# A nanobody on the strands and loops of PCu(A)C

The binder covers a group of β-strands on the copper chaperone PCu(A)C, from an unclassified Streptomyces, along with an adjoining histidine-bearing loop. It is a 121-residue nanobody (VHH), and both chains are numbered sequentially as shown. All structures here are models, and the effects on binding are computed estimates that no experiment has tested.

Target: MKKTSTDIKAKAKTAWIRWIPHKGVPHAGYITLENSSDKQYEITKVTSSDYRNIEFYEEIVDSESRSVVRRDKAIVTAKRGLAFEPGGFYLMFKEPTRSLTPGNSARVVFFLDDGTVFKIRMPIATSRENL

Starting binder: QVQLQESGGGLVQPGGSLRLSCAASGRTFSSYAMSWFRQAPGKEREFVATASPNGAVTFYADSVQGRFTVSRDNAKNTVYLQMNSLKPEDTAVYYCAILDFPLGGDDIDYWGQGTQVTVSS

The predicted pose of the binder on its target:
């Protein structure tokens, strides 16, 4: 059993998965993580029994364009954290393993580079307003 | 008012290639993701591929990864799907779509009429 992180917490009411009514379309996931420690953490993997694959994407804005880049890890800044939200980092939940609709939730596990985990139940909704 | 027009479908032998095009009219979609879906007989419509607004990031369904390439030309308001190494299981009606989905943007749901791709000996 992996040890639970004591430094990482979710900011209340920020965790949710955006449901899309089309088969195969990845579901965007949002969450604001807070890091109360002086130590920087890397999230190296995110899993759920409810989705076959979960990936990180980062939005990069330059003077010519806006792009989204797939990332292998996400940095949770010391004394701050990391927000997965539109315009920044996004979680992409791919291929549900069961029927998931608004009102359901998924159990999600974030793996940190120190070998600890952060576990959370993420509600599934069509918009943040419907949480 | 918005129309998505697919073209390029047809009959092809296994191992062959096709290039699909989808031109959008009625408005410009350079700030939205443009996507491909397909529907085989008796199955649900399923995701195939998407290109981010500037085309720099692409997603693919696992079943087509490495064989299909999505691209777009925003000056022509057009998205393309290059399909290589085609298999009988790729037989479907292919739809172009503009959706609010994992790359951000407004909640938009526009669909083309579809183009038939048949992979058969």
């Amino acid at each position: 059993m992996k040890k639970t992180s004591t430094d990482i917490k979710a900011k209340a009411k920020t965790a949710w998965i955006r449901w899309i009514p089309h088969k195969g379309v990845p579901h965007a996931g949002y969450i604001t993580l807070e890091n109360s420690s002086d130590k920087q953490y890397e999230i190296t993997k995110v899993t759920s029994s409810d989705y076959r694959n979960i990936e990180f994407y980062e939005e990069i804005v330059d003077s010519e364009s806006r792009s989204v880049v797939r990332r292998d890890k996400a940095i949770v800044t010391a004394k701050r954290g990391l927000a997965f939200e539109p315009g920044g980092f996004y979680l992409m939940f791919k291929e549900p393993t069961r029927s998931l609709t608004p009102g359901n939730s998924a159990r999600v596990v974030f793996f940190l580079d120190d070998g600890t985990v952060f576990k959370i139940r993420m509600p599934i909704a069509t918009s943040r307003e419907n949480l | 008012q918005v129309q998505l027009q697919e073209s390029g479908g047809g009959l092809v032998q296994p191992g062959g290639s096709l290039r699909l095009s989808c031109a959008a009219s009625g408005r410009t979609f350079s700030s939205y993701a443009m996507s491909w879906f397909r529907q085989a007989p008796g199955k649900e419509r399923e995701f195939v591929a998407t290109a981010s607004p500037n085309g720099a990031v692409t997603f693919y369904a696992d079943s087509v990864q490495g064989r299909f390439t999505v691209s777009r030309d925003n000056a022509k308001n057009t998205v393309y799907l290059q399909m290589n190494s085609l298999k009988p299981e790729d037989t479907a009606v292919y739809y172009c779509a503009i959706l609010d989905f994992p790359l951000g943007g407004d909640d938009i749901d526009y669909w083309g009429q579809g183009t038939q791709v048949t992979v058969s000996s």

At the start, binder framework residues F37, E44, F47 and W111 surround the target's H22–V25 stretch. CDR2 lies over target Y57, S67, V68 and M92, while CDR3 reaches H22, V25, P26 and M92. Each variant is built on the baseline, the best design up to that point, and compared with it.

## CDR2 and CDR3 over the sheet

Variant 1 combines N54Y and F59W, and the predicted effect on binding is a large reduction. Binder N54 rests against target S67, and F59 against Y57 and M92. With both enlarged, the model finds no reliable pose. Crowding is plausible, but neither change can be singled out.

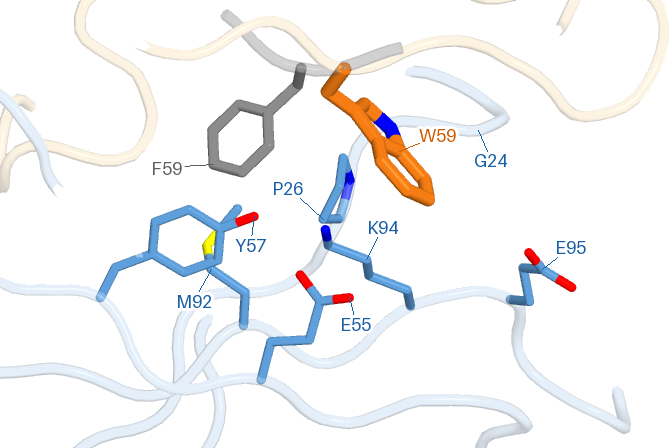
F59W near target P26, Y57, M92 and K94, with the old side chain gray, the new one orange and target residues blue. Throughout, dashed lines are the polar contacts of just the one model drawn; the text goes by what most predictions agree on, which may be fewer bonds.

Variant 2, D100S with F101W, is evaluated for binding, and the computed call is favorable. Binder F101 lies on target V25 and P26, whereas W101 meets V68 and hydrogen-bonds to Y90. Tryptophan offers a broader ring and a hydrogen-bond donor, which may suit this partly polar patch. Position 100 gives up only a glancing contact with target R18, and binder L103 gains M92. Both changes enter the baseline.

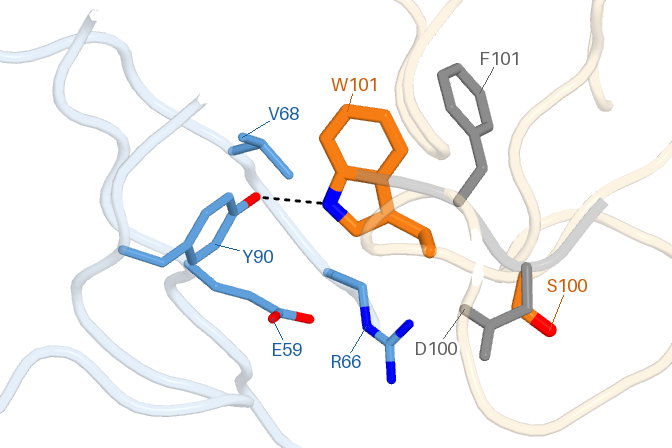
F101W and D100S with target E59, R66, V68 and Y90, the old binder laid onto the new pose.

Variant 3 checks F59M and P102F in silico, and it looks like a wash. Binder M59 keeps phenylalanine's target partners, P26, Y57, M92 and K94. Position 102 trades Y90 for V25, P26 and M92, but binder W101 loses V68 and L103 loses V25. The gains and losses may cancel, and the baseline stays.

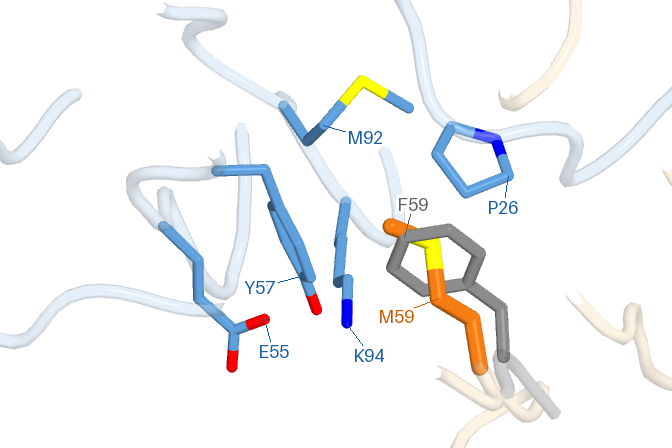
F59M beside target P26, Y57, M92 and K94.

Variant 4 is F59L alone, and its predicted effect on binding is an improvement. Of the target residues that phenylalanine touches, leucine keeps only M92. Binder E46 gains target K23, while L103 loses M92. The contacts do not explain the gain, though a smaller hydrophobic side chain may let the surfaces settle more easily. L59 is carried forward.

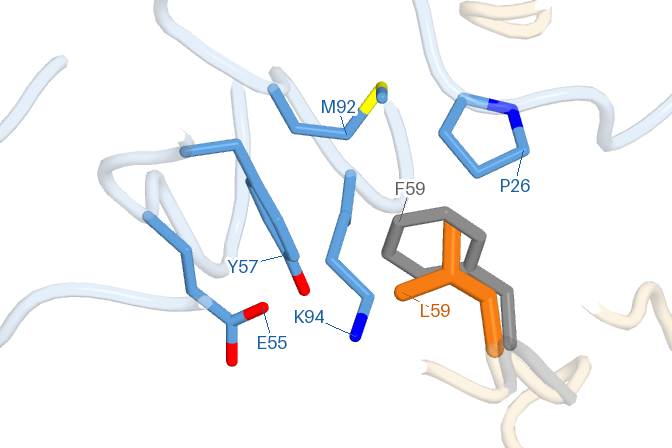
F59L beside target P26, Y57, M92 and K94.

For variant 5, L59F with L103A, the computed call is strongly unfavorable. In the baseline, binder L59 touches target M92 and L103 covers V25 and P26, but the variant has no dependable pose. It differs from variant 2 only by L103A, which suggests that alanine is too small at 103 in this setting.

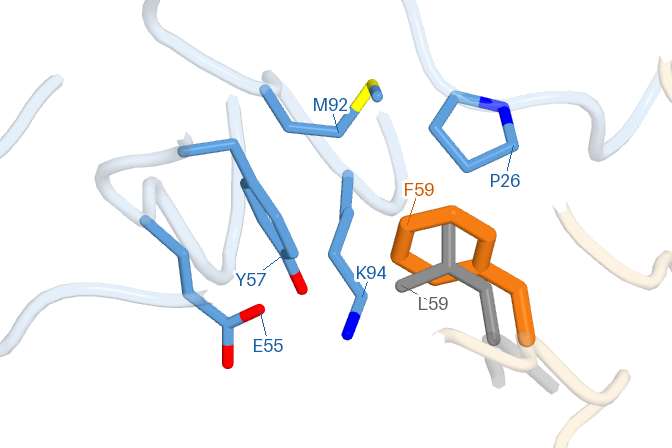
L59F near target P26, Y57, M92 and K94.

Variant 6 brings L59M, P102M, G104Y and D106F, and in silico it looks like a downgrade. Binder M59 adds target Y57 and K94, and position 102 moves from Y90 to M92. Y104 leans on target R66 in place of glycine's backbone hydrogen bond to R18, while position 106 still only brushes R18. The lost bond may matter, but the changes cannot be separated.

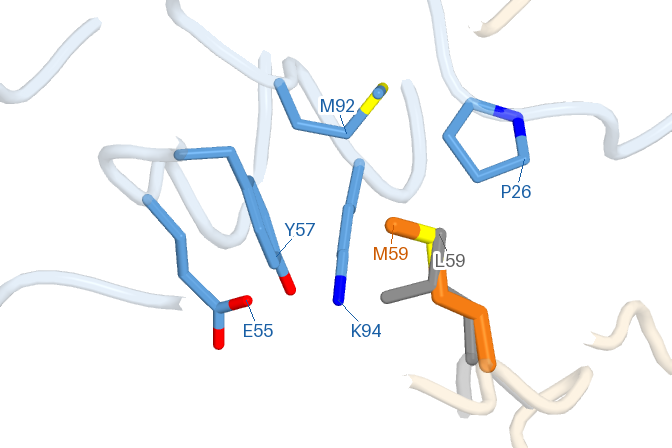
L59M beside target P26, Y57, M92 and K94.

## CDR1 and its neighboring loops

Variant 7 combines S31R, A33G, S52A and L103F, with a predicted improvement in binding. Binder position 103 leaves target V25 and P26 to lie against V68 and M92, and its backbone hydrogen-bonds to R66. An aromatic ring plausibly suits that greasy surface. Binder W101 gains A28, and P102 shifts from Y90 to V25. Position 31 keeps its backbone bond to R66, 52 stays on V68, and 33 still has no lasting contact. All the changes join the baseline and share the credit.

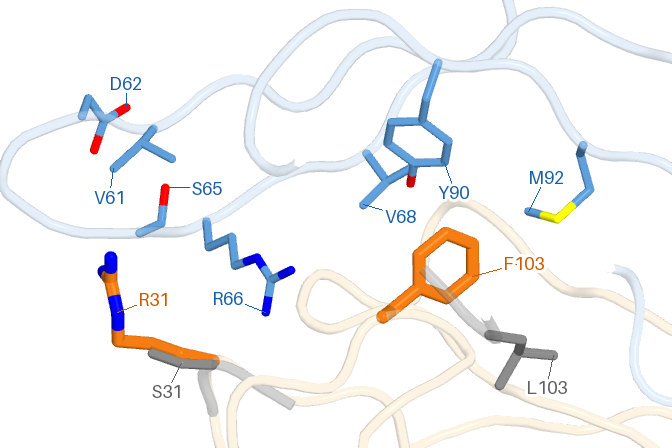
L103F and S31R with target D62, S65, R66, V68 and M92, the old binder laid onto the new pose.

Variant 8, S30D with S100Q, receives a favorable computed call. Binder position 30 has no stable target contact in either form, and 100 only grazes R18 before and after. Binder R31 now rests against target S65, so the benefit may be indirect, through loop positioning. Both changes are kept.

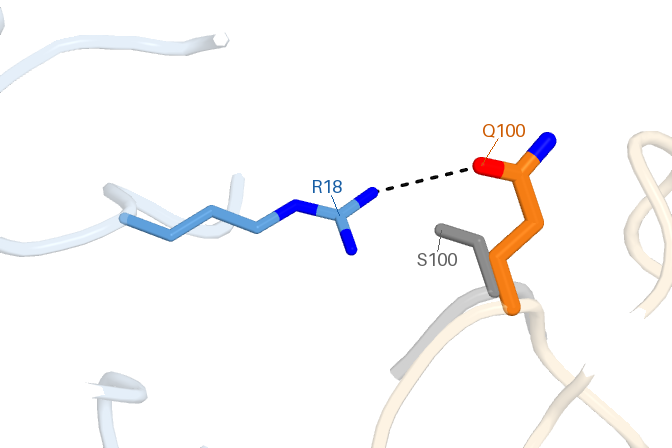
S100Q near target R18.

Variant 9 checks L99I and F103L in silico, and it looks like a downgrade. Binder L99 touches target H22, which the β-branched isoleucine does not hold. L103 returns to V25, giving up V68, M92 and the backbone bond to R66. Binder W101 also loses A28, and the salt bridge from binder D62 to target R52 disappears. Either change could be responsible.

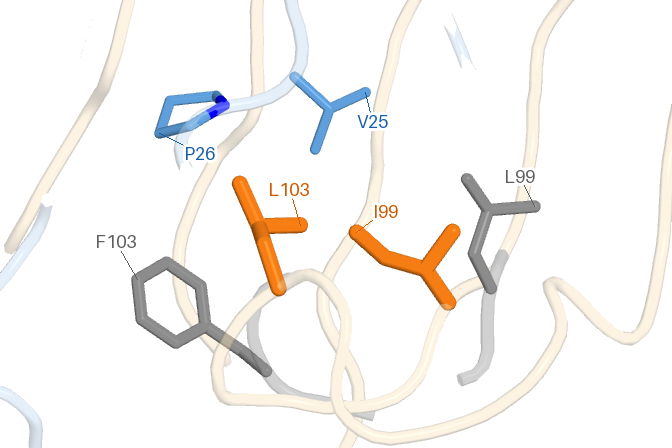
F103L and L99I with target V25 and P26, the old binder laid onto the new pose.

Variant 10 pairs A52L with G105E, and the predicted effect on binding is a large reduction. Binder position 52 stays on target V68, while 105 loses its faint touch on R66. Binder R31 loses its hydrogen bond to the target D62 backbone and ends up near the like-charged R66, and W101 slips from A28 toward V25 and P26. Added bulk at either small residue may displace the loops.

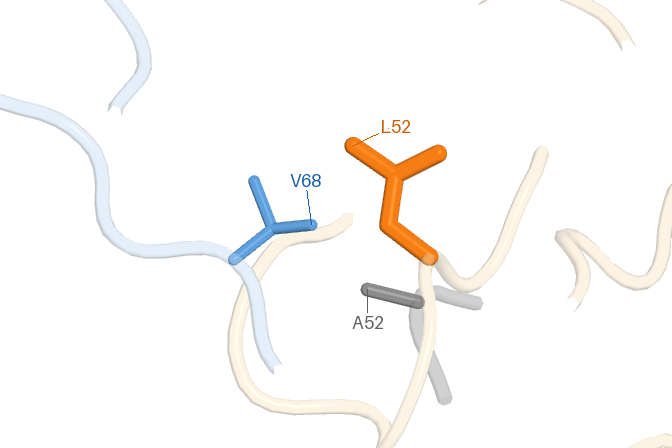
A52L beside target V68.

For variant 11, Y32L alone, the computed call is strongly unfavorable. Binder Y32 only skims target R66, and leucine makes no persistent contact. Farther away, binder W101 loses its hydrogen bond to the target P26 backbone. The tyrosine may therefore matter chiefly as a support for CDR3.

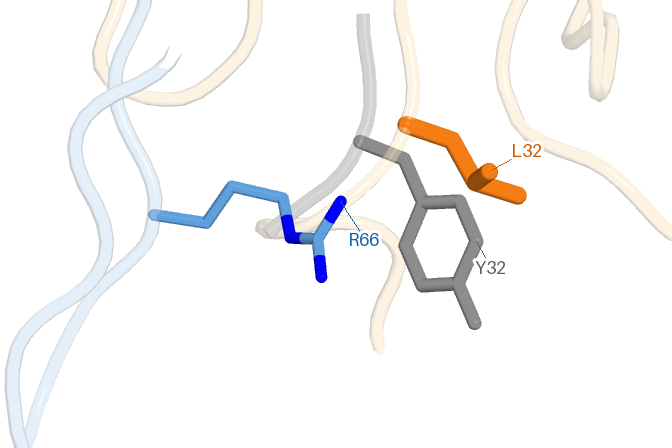
Y32L near target R66.

Variant 12, R31L with P102W, looks like a major downgrade in silico. Binder R31 hydrogen-bonds to the backbone of target D62 and S65. Leucine has no side-chain donor for those bonds, though it keeps the S65 packing and the backbone bond to R66. Position 102 moves from V25 to M92, while binder F103 loses M92 and W101 loses Y90 and its P26 bond. Lost polar anchoring and crowding within CDR3 could both contribute.

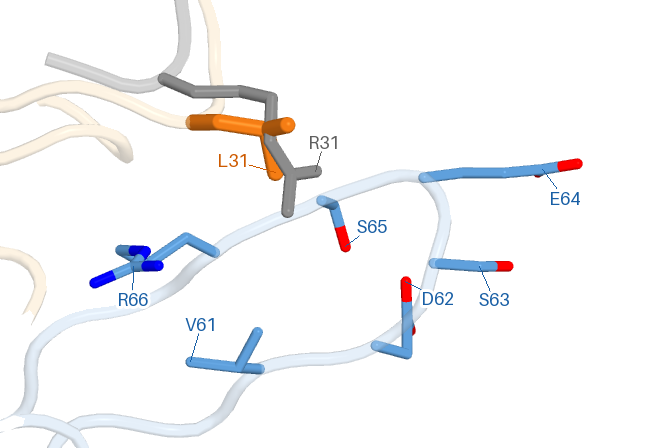
R31L beside target D62, S63, E64, S65 and R66.

## The patch around target Y57, V68 and M92

Variant 13 combines V57A and F103L, and predicted binding shows a large reduction. Binder V57 sits against target Y57, V68 and V69, whereas alanine scarcely reaches Y57 and V68. L103 leaves V68 and M92 for E59 and R66, and binder W101 loses A28 and Y90. Together the smaller side chains appear to leave the hydrophobic patch underfilled.

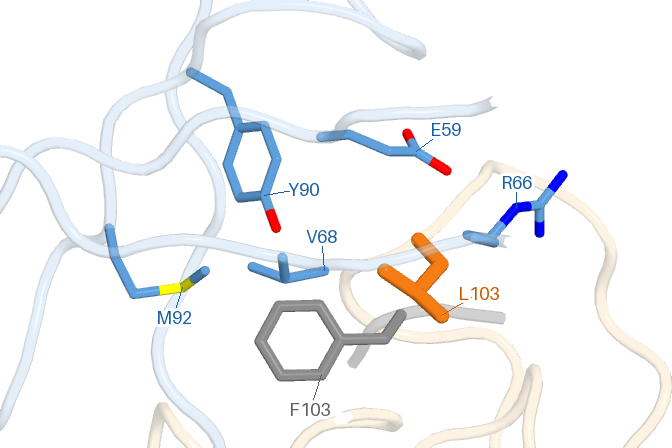
F103L with target E59, R66, V68, Y90 and M92.

Variant 14, P102A with F103L, draws a strongly unfavorable computed call. In the baseline, binder P102 touches target V25 and F103 spans V68 and M92. The variant cannot be placed with confidence. Removing proline's rigidity along with the aromatic ring may leave CDR3 poorly organized.

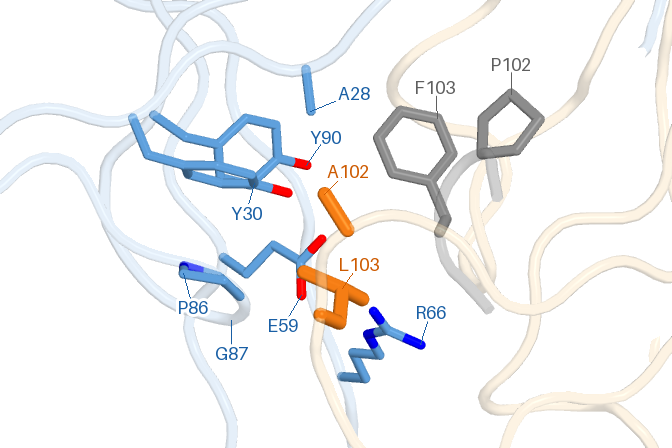
F103L and P102A near target E59, R66, P86 and Y90, the variant laid onto the earlier design's pose.

Variant 15 checks L59F and F103V in silico, and it looks like a steep downgrade. Binder L59 now touches only target Y57, and phenylalanine adds M92 and K94. V103 moves from V68 and M92 to E59, R66 and Y90, losing its backbone bond. Binder D62 also loses its salt bridge to target R52 and its backbone bond to E95. Wider contact at 59 apparently does not make up for these losses.

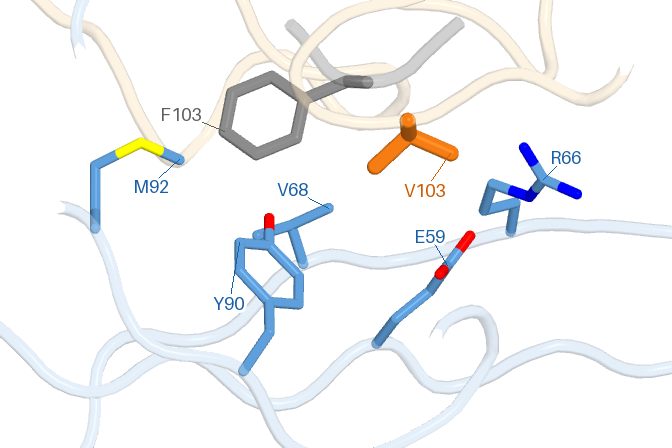
F103V with target E59, R66, V68, Y90 and M92.

Variant 16 pairs L59V with G104E, and the predicted effect on binding is a reduction. Binder V59 keeps target Y57 and adds K94. E104 exchanges glycine's backbone bond to R66 for a hydrogen bond to target Y30 and contact with P86. The pose shifts, and binder R31 loses its bonds to the target D62 and S65 backbone. Glycine may allow a turn that glutamate disfavors, although its role is not isolated.

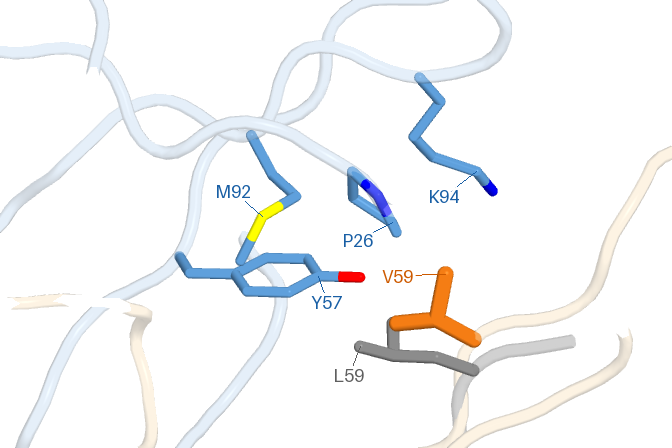
L59V beside target P26, Y57, M92 and K94.

For variant 17, which carries L59A, F103L, G104E and D109N, the computed call is strongly unfavorable. Binder position 59 moves from target Y57 to P26. L103 leaves V68 and M92 for E59 and R18, E104 meets W16, and both lose their backbone bonds to R66. N109 drops aspartate's hydrogen bond to target H22. The disruption is too widespread to assign to one change.

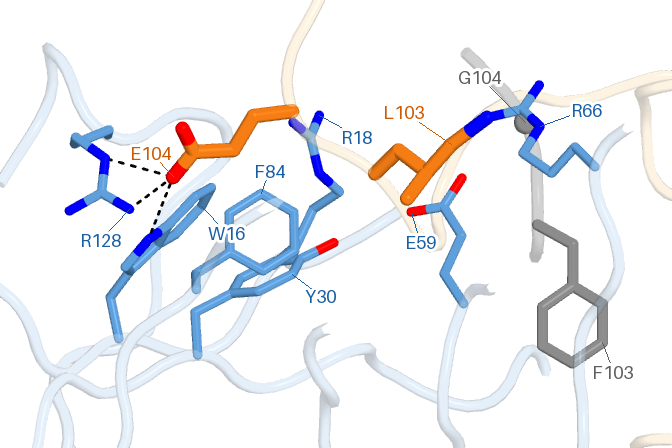
F103L and G104E with target W16, R18, Y30, E59 and R66, the old binder laid onto the new pose.

## The complex as a whole

The best design is variant 8, which differs from the start by S30D, S31R, A33G, S52A, F59L, D100Q, F101W and L103F. Its interface is modeled with confidence, and its predicted binding is far better than that of the starting binder.

Final binder: QVQLQESGGGLVQPGGSLRLSCAASGRTFDRYGMSWFRQAPGKEREFVATAAPNGAVTLYADSVQGRFTVSRDNAKNTVYLQMNSLKPEDTAVYYCAILQWPFGGDDIDYWGQGTQVTVSS

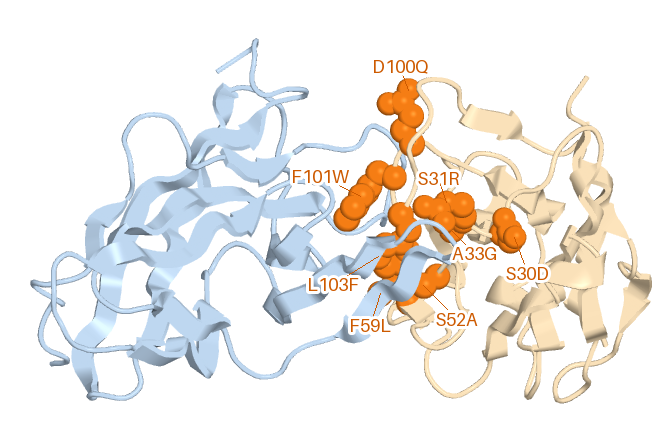
The whole final complex, with the target pale blue, the binder pale orange and side chains that differ from the start as orange spheres.

## What this target asks of a binder

The predictions favor aromatic residues at binder positions 101 and 103, with proline between them. W101 lies against target I20, A28, Y90 and M92 and hydrogen-bonds to the P26 backbone, while F103 covers V68 and M92. Beside them, the models favor modest hydrophobic side chains: A52 on target V68, V57 across Y57, V68 and V69, and L59 on Y57. Leucine at 59 is predicted to beat phenylalanine despite touching less.

Polar contacts frame this center. The backbones of binder R31, F103 and G104 bond to target R66, and the arginine side chain of R31 reaches the backbone of target D62 and S65. Binder D62 pairs with target R52. The target's H22–P26 stretch is held by binder F37, E44, E46, F47, L99 and D109.

The predictions argue against replacing binder Y32 with leucine, slight as its direct contact is. They also disfavor shrinking 57 or 103, enlarging 52, giving up glycine at 104 or 105, and losing the hydrogen-bond donor at 31, though these warnings rest mostly on changes made in combination.